# Tuning a minibinder against an ArsR family regulator

The target is an ArsR family transcriptional regulator from Phaeodactylibacter.

Target sequence: MHTWNTIKAVNTNKLDQAIDILETLQQPRSARILKYLKEHERGALLDLALCLRMATEELEQQLELLCQSRVISRHDDVYGCYYTLNAVRLKYAGKVARGLAAFYRE

Starting binder: SLSEEELEALVQELMKLMISALRDIREKLEKGEEPDPKSKLAVRALKAFGEAADEASENDEFDYEAFVEKLKKFVKELQ

Structure prediction before any mutation:
């Protein structure tokens, strides 16, 4: 068994962020929102609500969770806000997971 | 053979397994304790997640469907 000193290199902040990302990605409504944003590059609240057939209150709650984990970014302009994907956050969570997997050697 | 619905359910269970493993490590590090040994499946899942995430993010694009498809392939290999 490897010593846990190797795991200490992955500090608790990195683990918290990876867990946040994974938990957000696991939620059922995340898939539909992320697919929309990939296909359309950006999305405003009303466009997302209409296309996904989601109540705006429900959608706002899910968008907030995705923003808190930084899986998406919120932007403001003169017509309101819109959202975009943040691809680097998925890569970040994957890097943490791979580092921990290497510790256990299968 | 697995239906698409069964594959999606198994991918969800895989994600739960990965989250559980990360939480155990996080809790043990906070307490200054050694994490519990992890099953071969949990370790393989973490590795597969990392590979899937790299592929899904390759062109600075978050391709969620590509990510999920890679995880589905992993699940099929376990069968």
């Amino acid at each position: 068994m490897h010593t846990w000193n190797t795991i200490k290199a992955v500090n608790t902040n990195k683990l918290d962020q990876a867990i946040d990302i994974l938990e957000t990605l696991q939620q059922p409504r995340s898939a539909r929102i992320l697919k929309y944003l990939k296909e359309h590059e950006r999305g405003a609240l009303l466009d997302l609500a209409l296309c996904l057939r989601m109540a705006t209150e429900e959608l706002e709650q899910q968008l907030e969770l995705l923003c808190q984990s930084r899986v998406i970014s919120r932007h403001d302009d003169v017509y309101g806000c819109y959202y975009t994907l943040n691809a680097v956050r998925l890569k970040y969570a994957g890097k943490v997971a791979r580092g921990l997997a290497a510790f256990y050697r299968e | 053979s697995l239906s698409e619905e069964e594959l999606e359910a198994l991918v969800q269970e895989l994600m739960k397994l990965m989250i559980s493993a990360l939480r155990d490590i996080r809790e043990k590090l906070e307490k200054g304790e050694e994490p519990d040994p992890k099953s071969k499946l949990a370790v393989r899942a973490l590795k597969a997640f990392g590979e899937a995430a790299d592929e899904a993010s390759e062109n600075d694009e978050f391709d969620y469907e590509a990510f999920v498809e890679k995880l589905k392939k992993f699940v099929k290999e376990l069968q």

All structures and binding changes here are a computational model's predictions, not measurements.

## 1. Positions 15 and 65

The binder takes M to L at position 15 and E to D at position 65, and computed binding goes up. In helix 1, L15 keeps methionine's contacts with target L25 and Q26 but loses target L22. In helix 3, D65 retains the salt bridge to target K35, though near the like-charged target E39. These contacts don't readily explain the gain. Both replacements enter the parent sequence, which changes only when a variant improves on it.

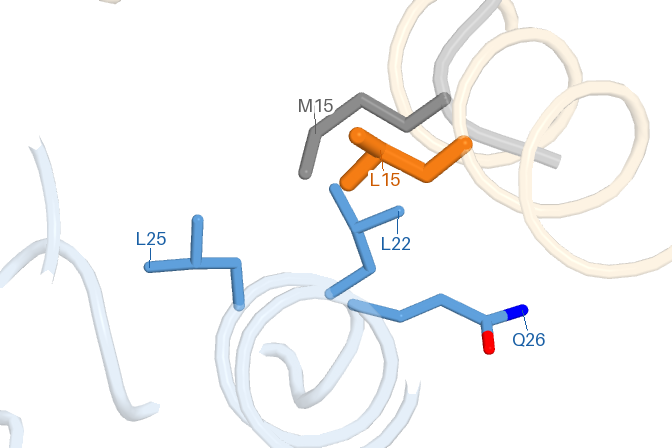
M to L at position 15, with the old side chain gray, the new one orange, and target L22, L25 and Q26 blue. Here and below, any dashes link polar atoms that lie close in one sampled model; the text counts only contacts that most of the models share.

## 2. Positions 16 and 54

With K to Y at position 16 and D to N at position 54, the variant is predicted to bind far more weakly than the parent sequence. Y16 only grazes target Q26, which lysine rested against. Neutral N54 gives up helix 2's salt bridge to target R98. Either loss could matter.

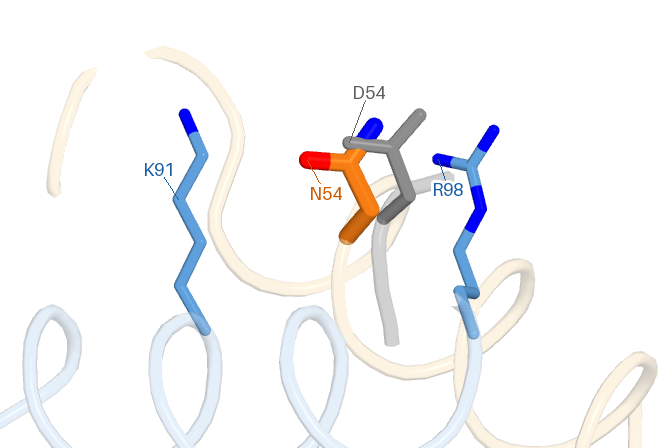
D to N at position 54, beside target K91 and R98.

## 3. Positions 29 and 64

L to M at position 29 plus Y to W at position 64 leaves computed binding about level. M29 reaches beyond target V10 to W4, N11 and T12. W64 keeps target A31 and L34 while adding L25, K35, K38 and L90. Touching more of the target brings no clear benefit, so neither is kept.

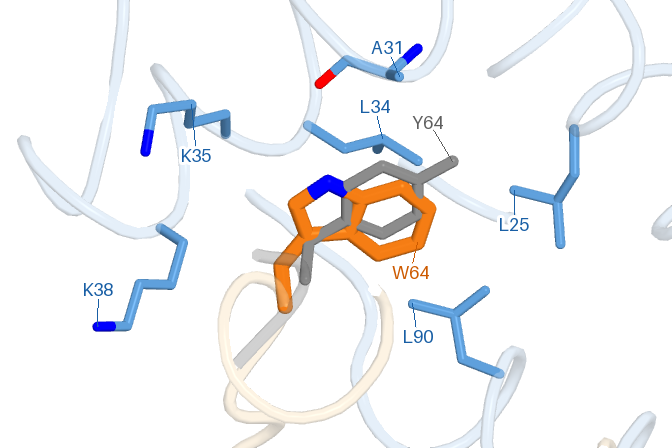
Y to W at position 64, among target L25, A31, L34, K35, K38 and L90.

## 4. Positions 38, 46 and 50

Combining K to V at position 38, L to F at position 46 and G to A at position 50 outperforms the parent sequence in silico. V38 lies against target Y104, as lysine did. The larger F46 adds target L100 to its existing partners A97 and A101. A50 settles against target G94, A97 and R98, which glycine hardly reached.

Helix 2 plausibly fills the space over these mostly small target residues better, and alanine also favors a helix. Individual contributions can't be separated, and all three carry forward.

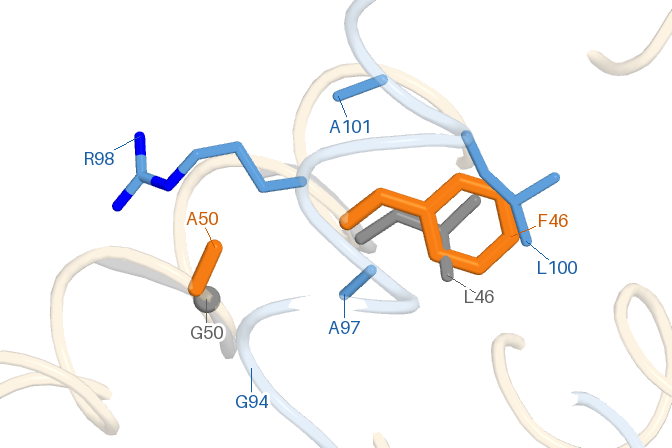
L to F at position 46 and G to A at position 50, facing target G94, A97, R98, L100 and A101.

## 5. Positions 25, 29 and 46

After I to G at position 25, L to M at position 29 and F to W at position 46, computed binding drops sharply. Glycine removes the side chain lying against target L15, L100 and Y104, probably leaving a cavity and loosening helix 1. M29 trades target W4 for T12 and L15, and W46 adds target Y104, without rescuing the combination.

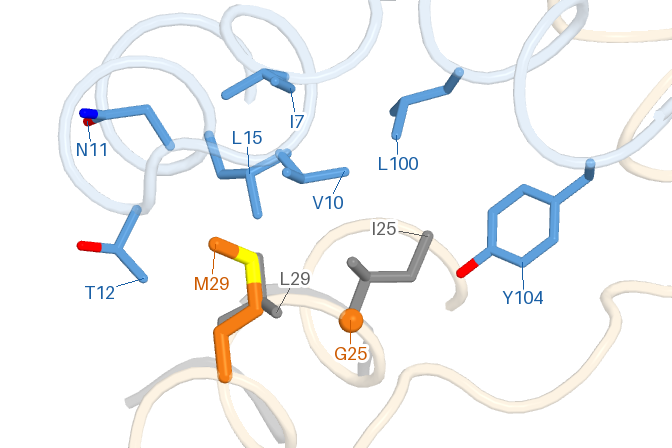
L to M at position 29 and I to G at position 25, near target T12, L15, L100 and Y104.

## 6. Positions 15 and 49

L to I at position 15 with F to V at position 49 makes the design much less likely to bind, by the model. I15 still meets target Q26. F49 spanned target L22, A93, G94 and A97, whereas V49 holds no lasting contact, so the missing ring is the likelier cause.

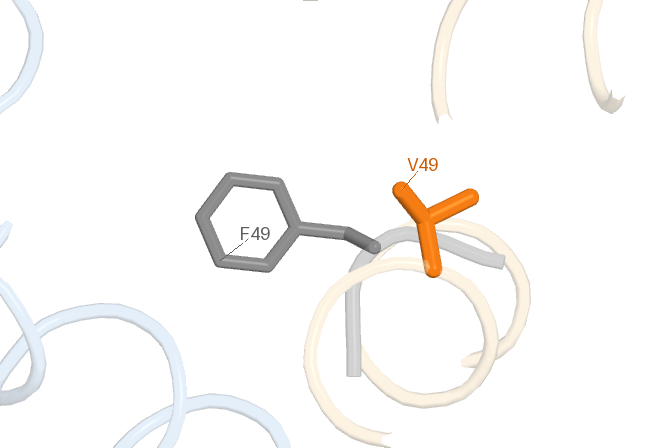
F to V at position 49, with the old binder overlaid on the new pose.

## 7. Positions 22, 51 and 54

This variant has L to V at position 22, E to D at position 51 and D to W at position 54, and it badly underperforms in silico. V22 keeps target I19 but exchanges A18 for L15. W54 lies against target K91 and R98 without the former salt bridge, while D51 now pairs with R98. The relocated bridge may be a poor substitute, or valine may suit helix 1 less well.

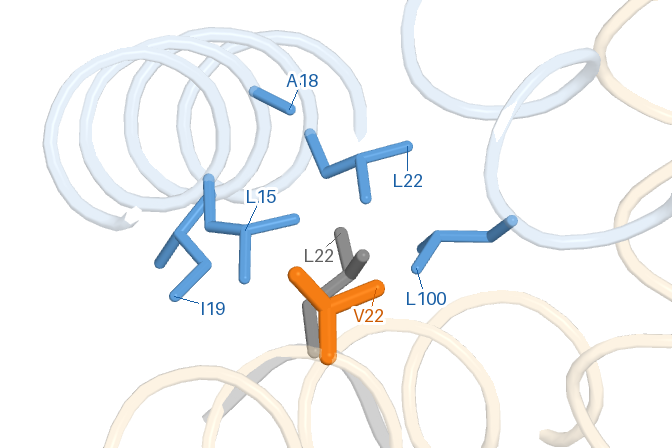
L to V at position 22, near target L15, A18 and I19.

## 8. Positions 19 and 50

With I to T at position 19 and A to M at position 50, computed binding goes down. Polar T19 gains a hydrogen bond to target Q26 but loses hydrophobic contact with target L22. M50 keeps only target G94 of alanine's partners. The binder also shifts, perhaps because methionine is too long for such closely spaced helices.

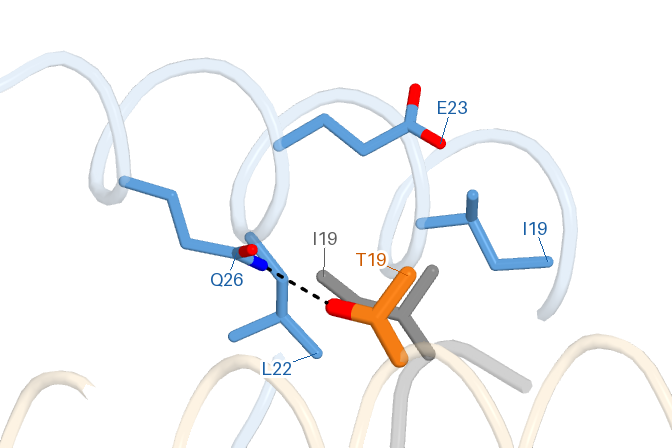
I to T at position 19, with target I19, L22, E23 and Q26.

## 9. Positions 22, 23 and 60

L to D at position 22, R to I at position 23 and D to W at position 60 leave the variant far less likely to bind, by the model. No reliable bound arrangement emerges. In the parent sequence, binder L22 covers target A18 and I19, R23 pairs with target E23, and D60 only skims target A87. Burying a charge while deleting a salt bridge is a plausible explanation.

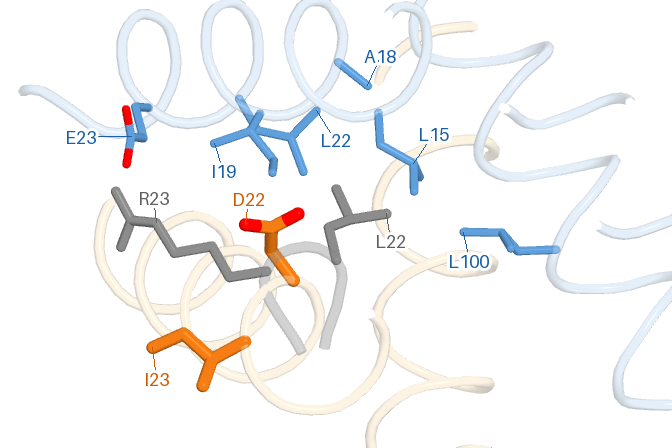
L to D at position 22 and R to I at position 23, overlaid on the earlier pose near target A18, I19 and E23.

## 10. Positions 12 and 53

Given Q to R at position 12 and A to V at position 53, the variant is predicted to bind about as tightly as the parent sequence. R12 keeps target Q26 and adds P28, while V53 moves from target L90 to G94. Contacts elsewhere come and go, possibly cancelling out. Neither replacement stays.

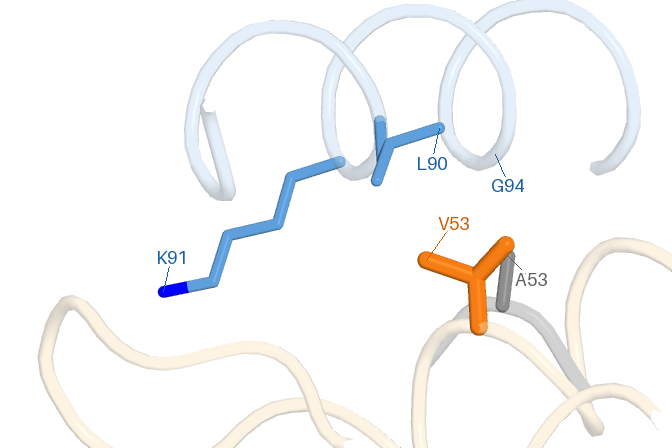
A to V at position 53, beside target L90, K91 and G94.

## 11. Positions 46 and 57

F to K at position 46 and S to E at position 57 send computed binding steeply down. The model cannot place this binder with confidence, so its contacts are unknown. Lysine probably suits the nonpolar patch of target A97, L100 and A101 poorly, although replacing the serine against target K91 may contribute.

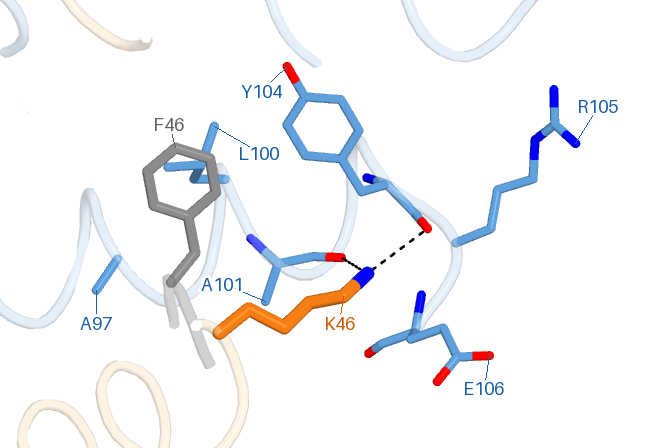
F to K at position 46, with target A97, L100, A101 and Y104.

## 12. Positions 30 and 67

The variant with E to V at position 30 and F to G at position 67 is predicted to bind much more weakly. E30 had only a marginal contact with target T12 to lose. F67, however, bridged target L25 and L90, and glycine reaches neither. That loss, perhaps with a less stable helix 3, seems the larger problem.

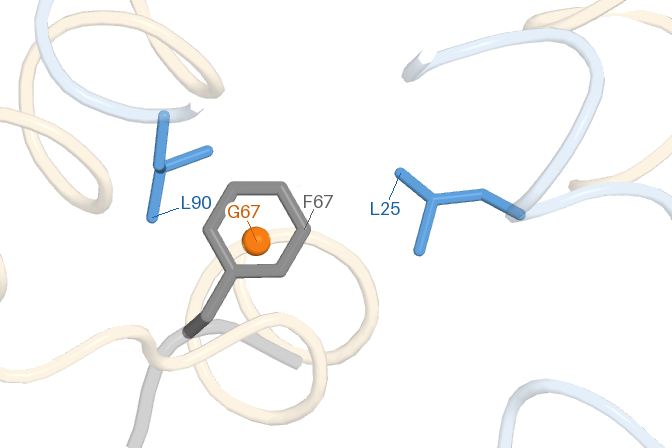
F to G at position 67, opposite target L25 and L90.

## 13. Positions 38 and 49

Pairing V to A at position 38 with F to E at position 49 underperforms heavily in silico. There is no trustworthy pose to inspect. Alanine offers target Y104 less surface than valine, and glutamate would bring a charge onto the nonpolar patch around target L22 and A93, likely at a high desolvation cost.

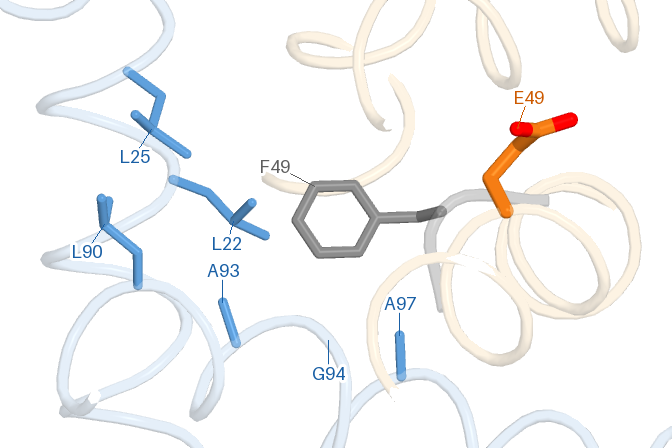
F to E at position 49, with target L22, L25, L90, A93, G94 and A97.

## 14. Positions 12 and 57

Q to N at position 12 and S to W at position 57 lower computed binding. The shorter N12 scarcely reaches target Q26, and binder K16 loses that contact too. W57 keeps target K91 and adds A87 and V88, but its bulk may disturb nearby packing, since binder A53 leaves target L90.

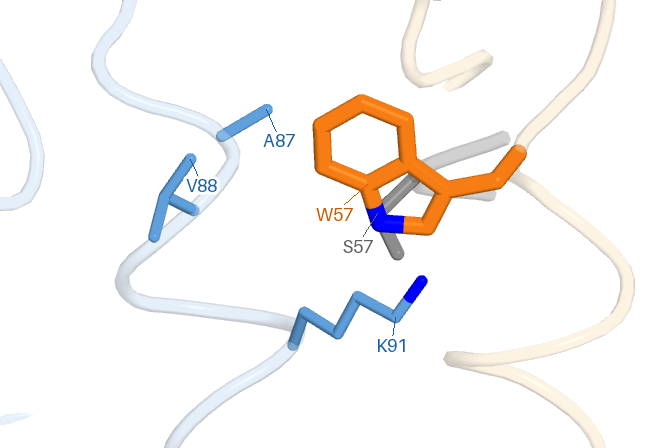
S to W at position 57, against target A87, V88 and K91.

## 15. Positions 15 and 18

With L to V at position 15 and M to Q at position 18, binding is far less likely, by the model. V15 still contacts target Q26, but polar Q18 merely brushes target L22, which methionine covered. Binder Q12 and K16 also come away from target Q26, suggesting a poorer seat for helix 1.

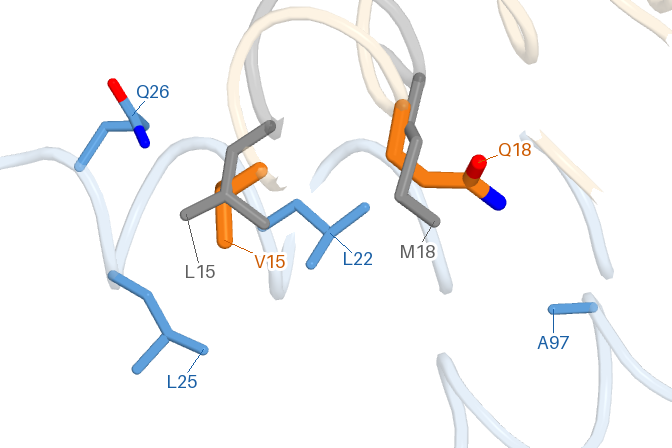
L to V at position 15 and M to Q at position 18, near target L22, L25, Q26 and A97.

## 16. Positions 47 and 63

With K to E at position 47 and D to N at position 63, the variant is predicted to bind more tightly. K47 put a positive charge near target R105, whereas E47 forms a salt bridge with it and touches target A101. N63 rests on target K38, as aspartate did. Turning repulsion into attraction is the likely benefit, though it isn't tested alone. Both join the parent sequence.

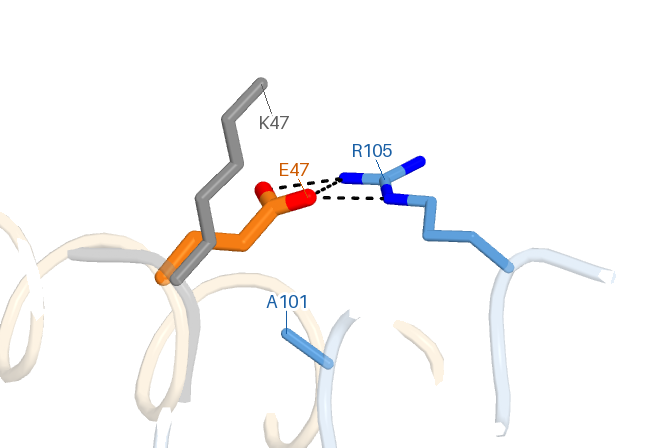
K to E at position 47, beside target A101 and R105.

## 17. Positions 47 and 49

E to W at position 47 and F to Y at position 49 cause a large fall in computed binding. W47 lies along target R98, A101 and R105 but forfeits the salt bridge. Y49 loses target A97 and brings a hydroxyl into largely nonpolar surroundings. Either could be responsible.

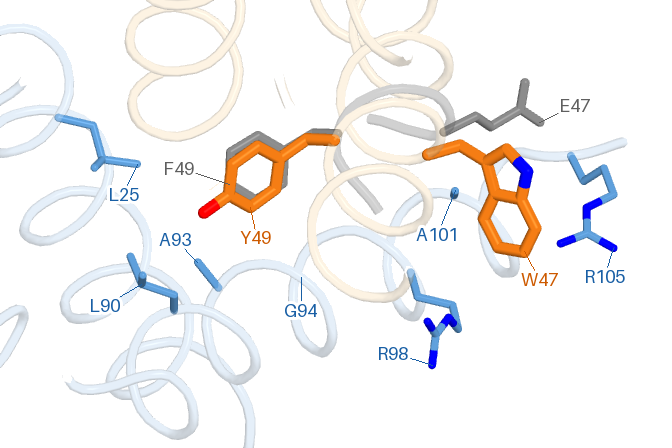
F to Y at position 49 and E to W at position 47, with target L25, A93, G94, R98, A101 and R105.

## What this target wants from a binder

The best design is variant 16, which also carries the replacements from variants 1 and 4. It is predicted to bind far more tightly than the starting binder, with a confidently modelled interface.

Final sequence: SLSEEELEALVQELLKLMISALRDIREKLEKGEEPDPVSKLAVRAFEAFAEAADEASENDEFNYDAFVEKLKKFVKELQ

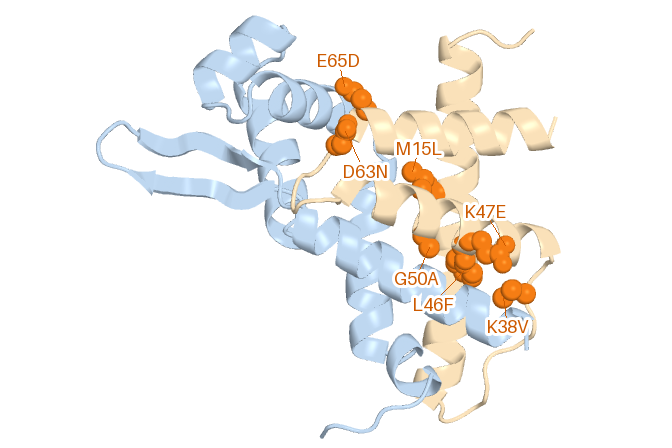
The final complex, with the target pale blue, the binder pale orange and side chains that differ from the start as orange spheres.

Replacements always came in groups, so single-position preferences are inferences. The predictions favor a broad hydrophobic center. On helix 1, binder M18, I19, L22 and I25 cover target L15, A18, I19 and L22. On helix 2, phenylalanines at 46 and 49 lie over the small target residues A93, G94, A97 and A101, with a compact alanine at 50. Binder F62, Y64 and F67 extend this surface across target L25, L34 and L90.

Around that center, the predictions favor complementary charges: binder R23 and R26 against target E23 and D16, and binder E47, D54 and D60 against target R105, R98 and K91.

They disfavor shrinking the hydrophobic side chains at binder positions 25, 49 and 67, putting polar or charged groups at 18, 19, 22, 46 or 49, and giving up the acids at 47 and 54. Variants with extra bulk at 50, 57 or 64 show no predicted gain.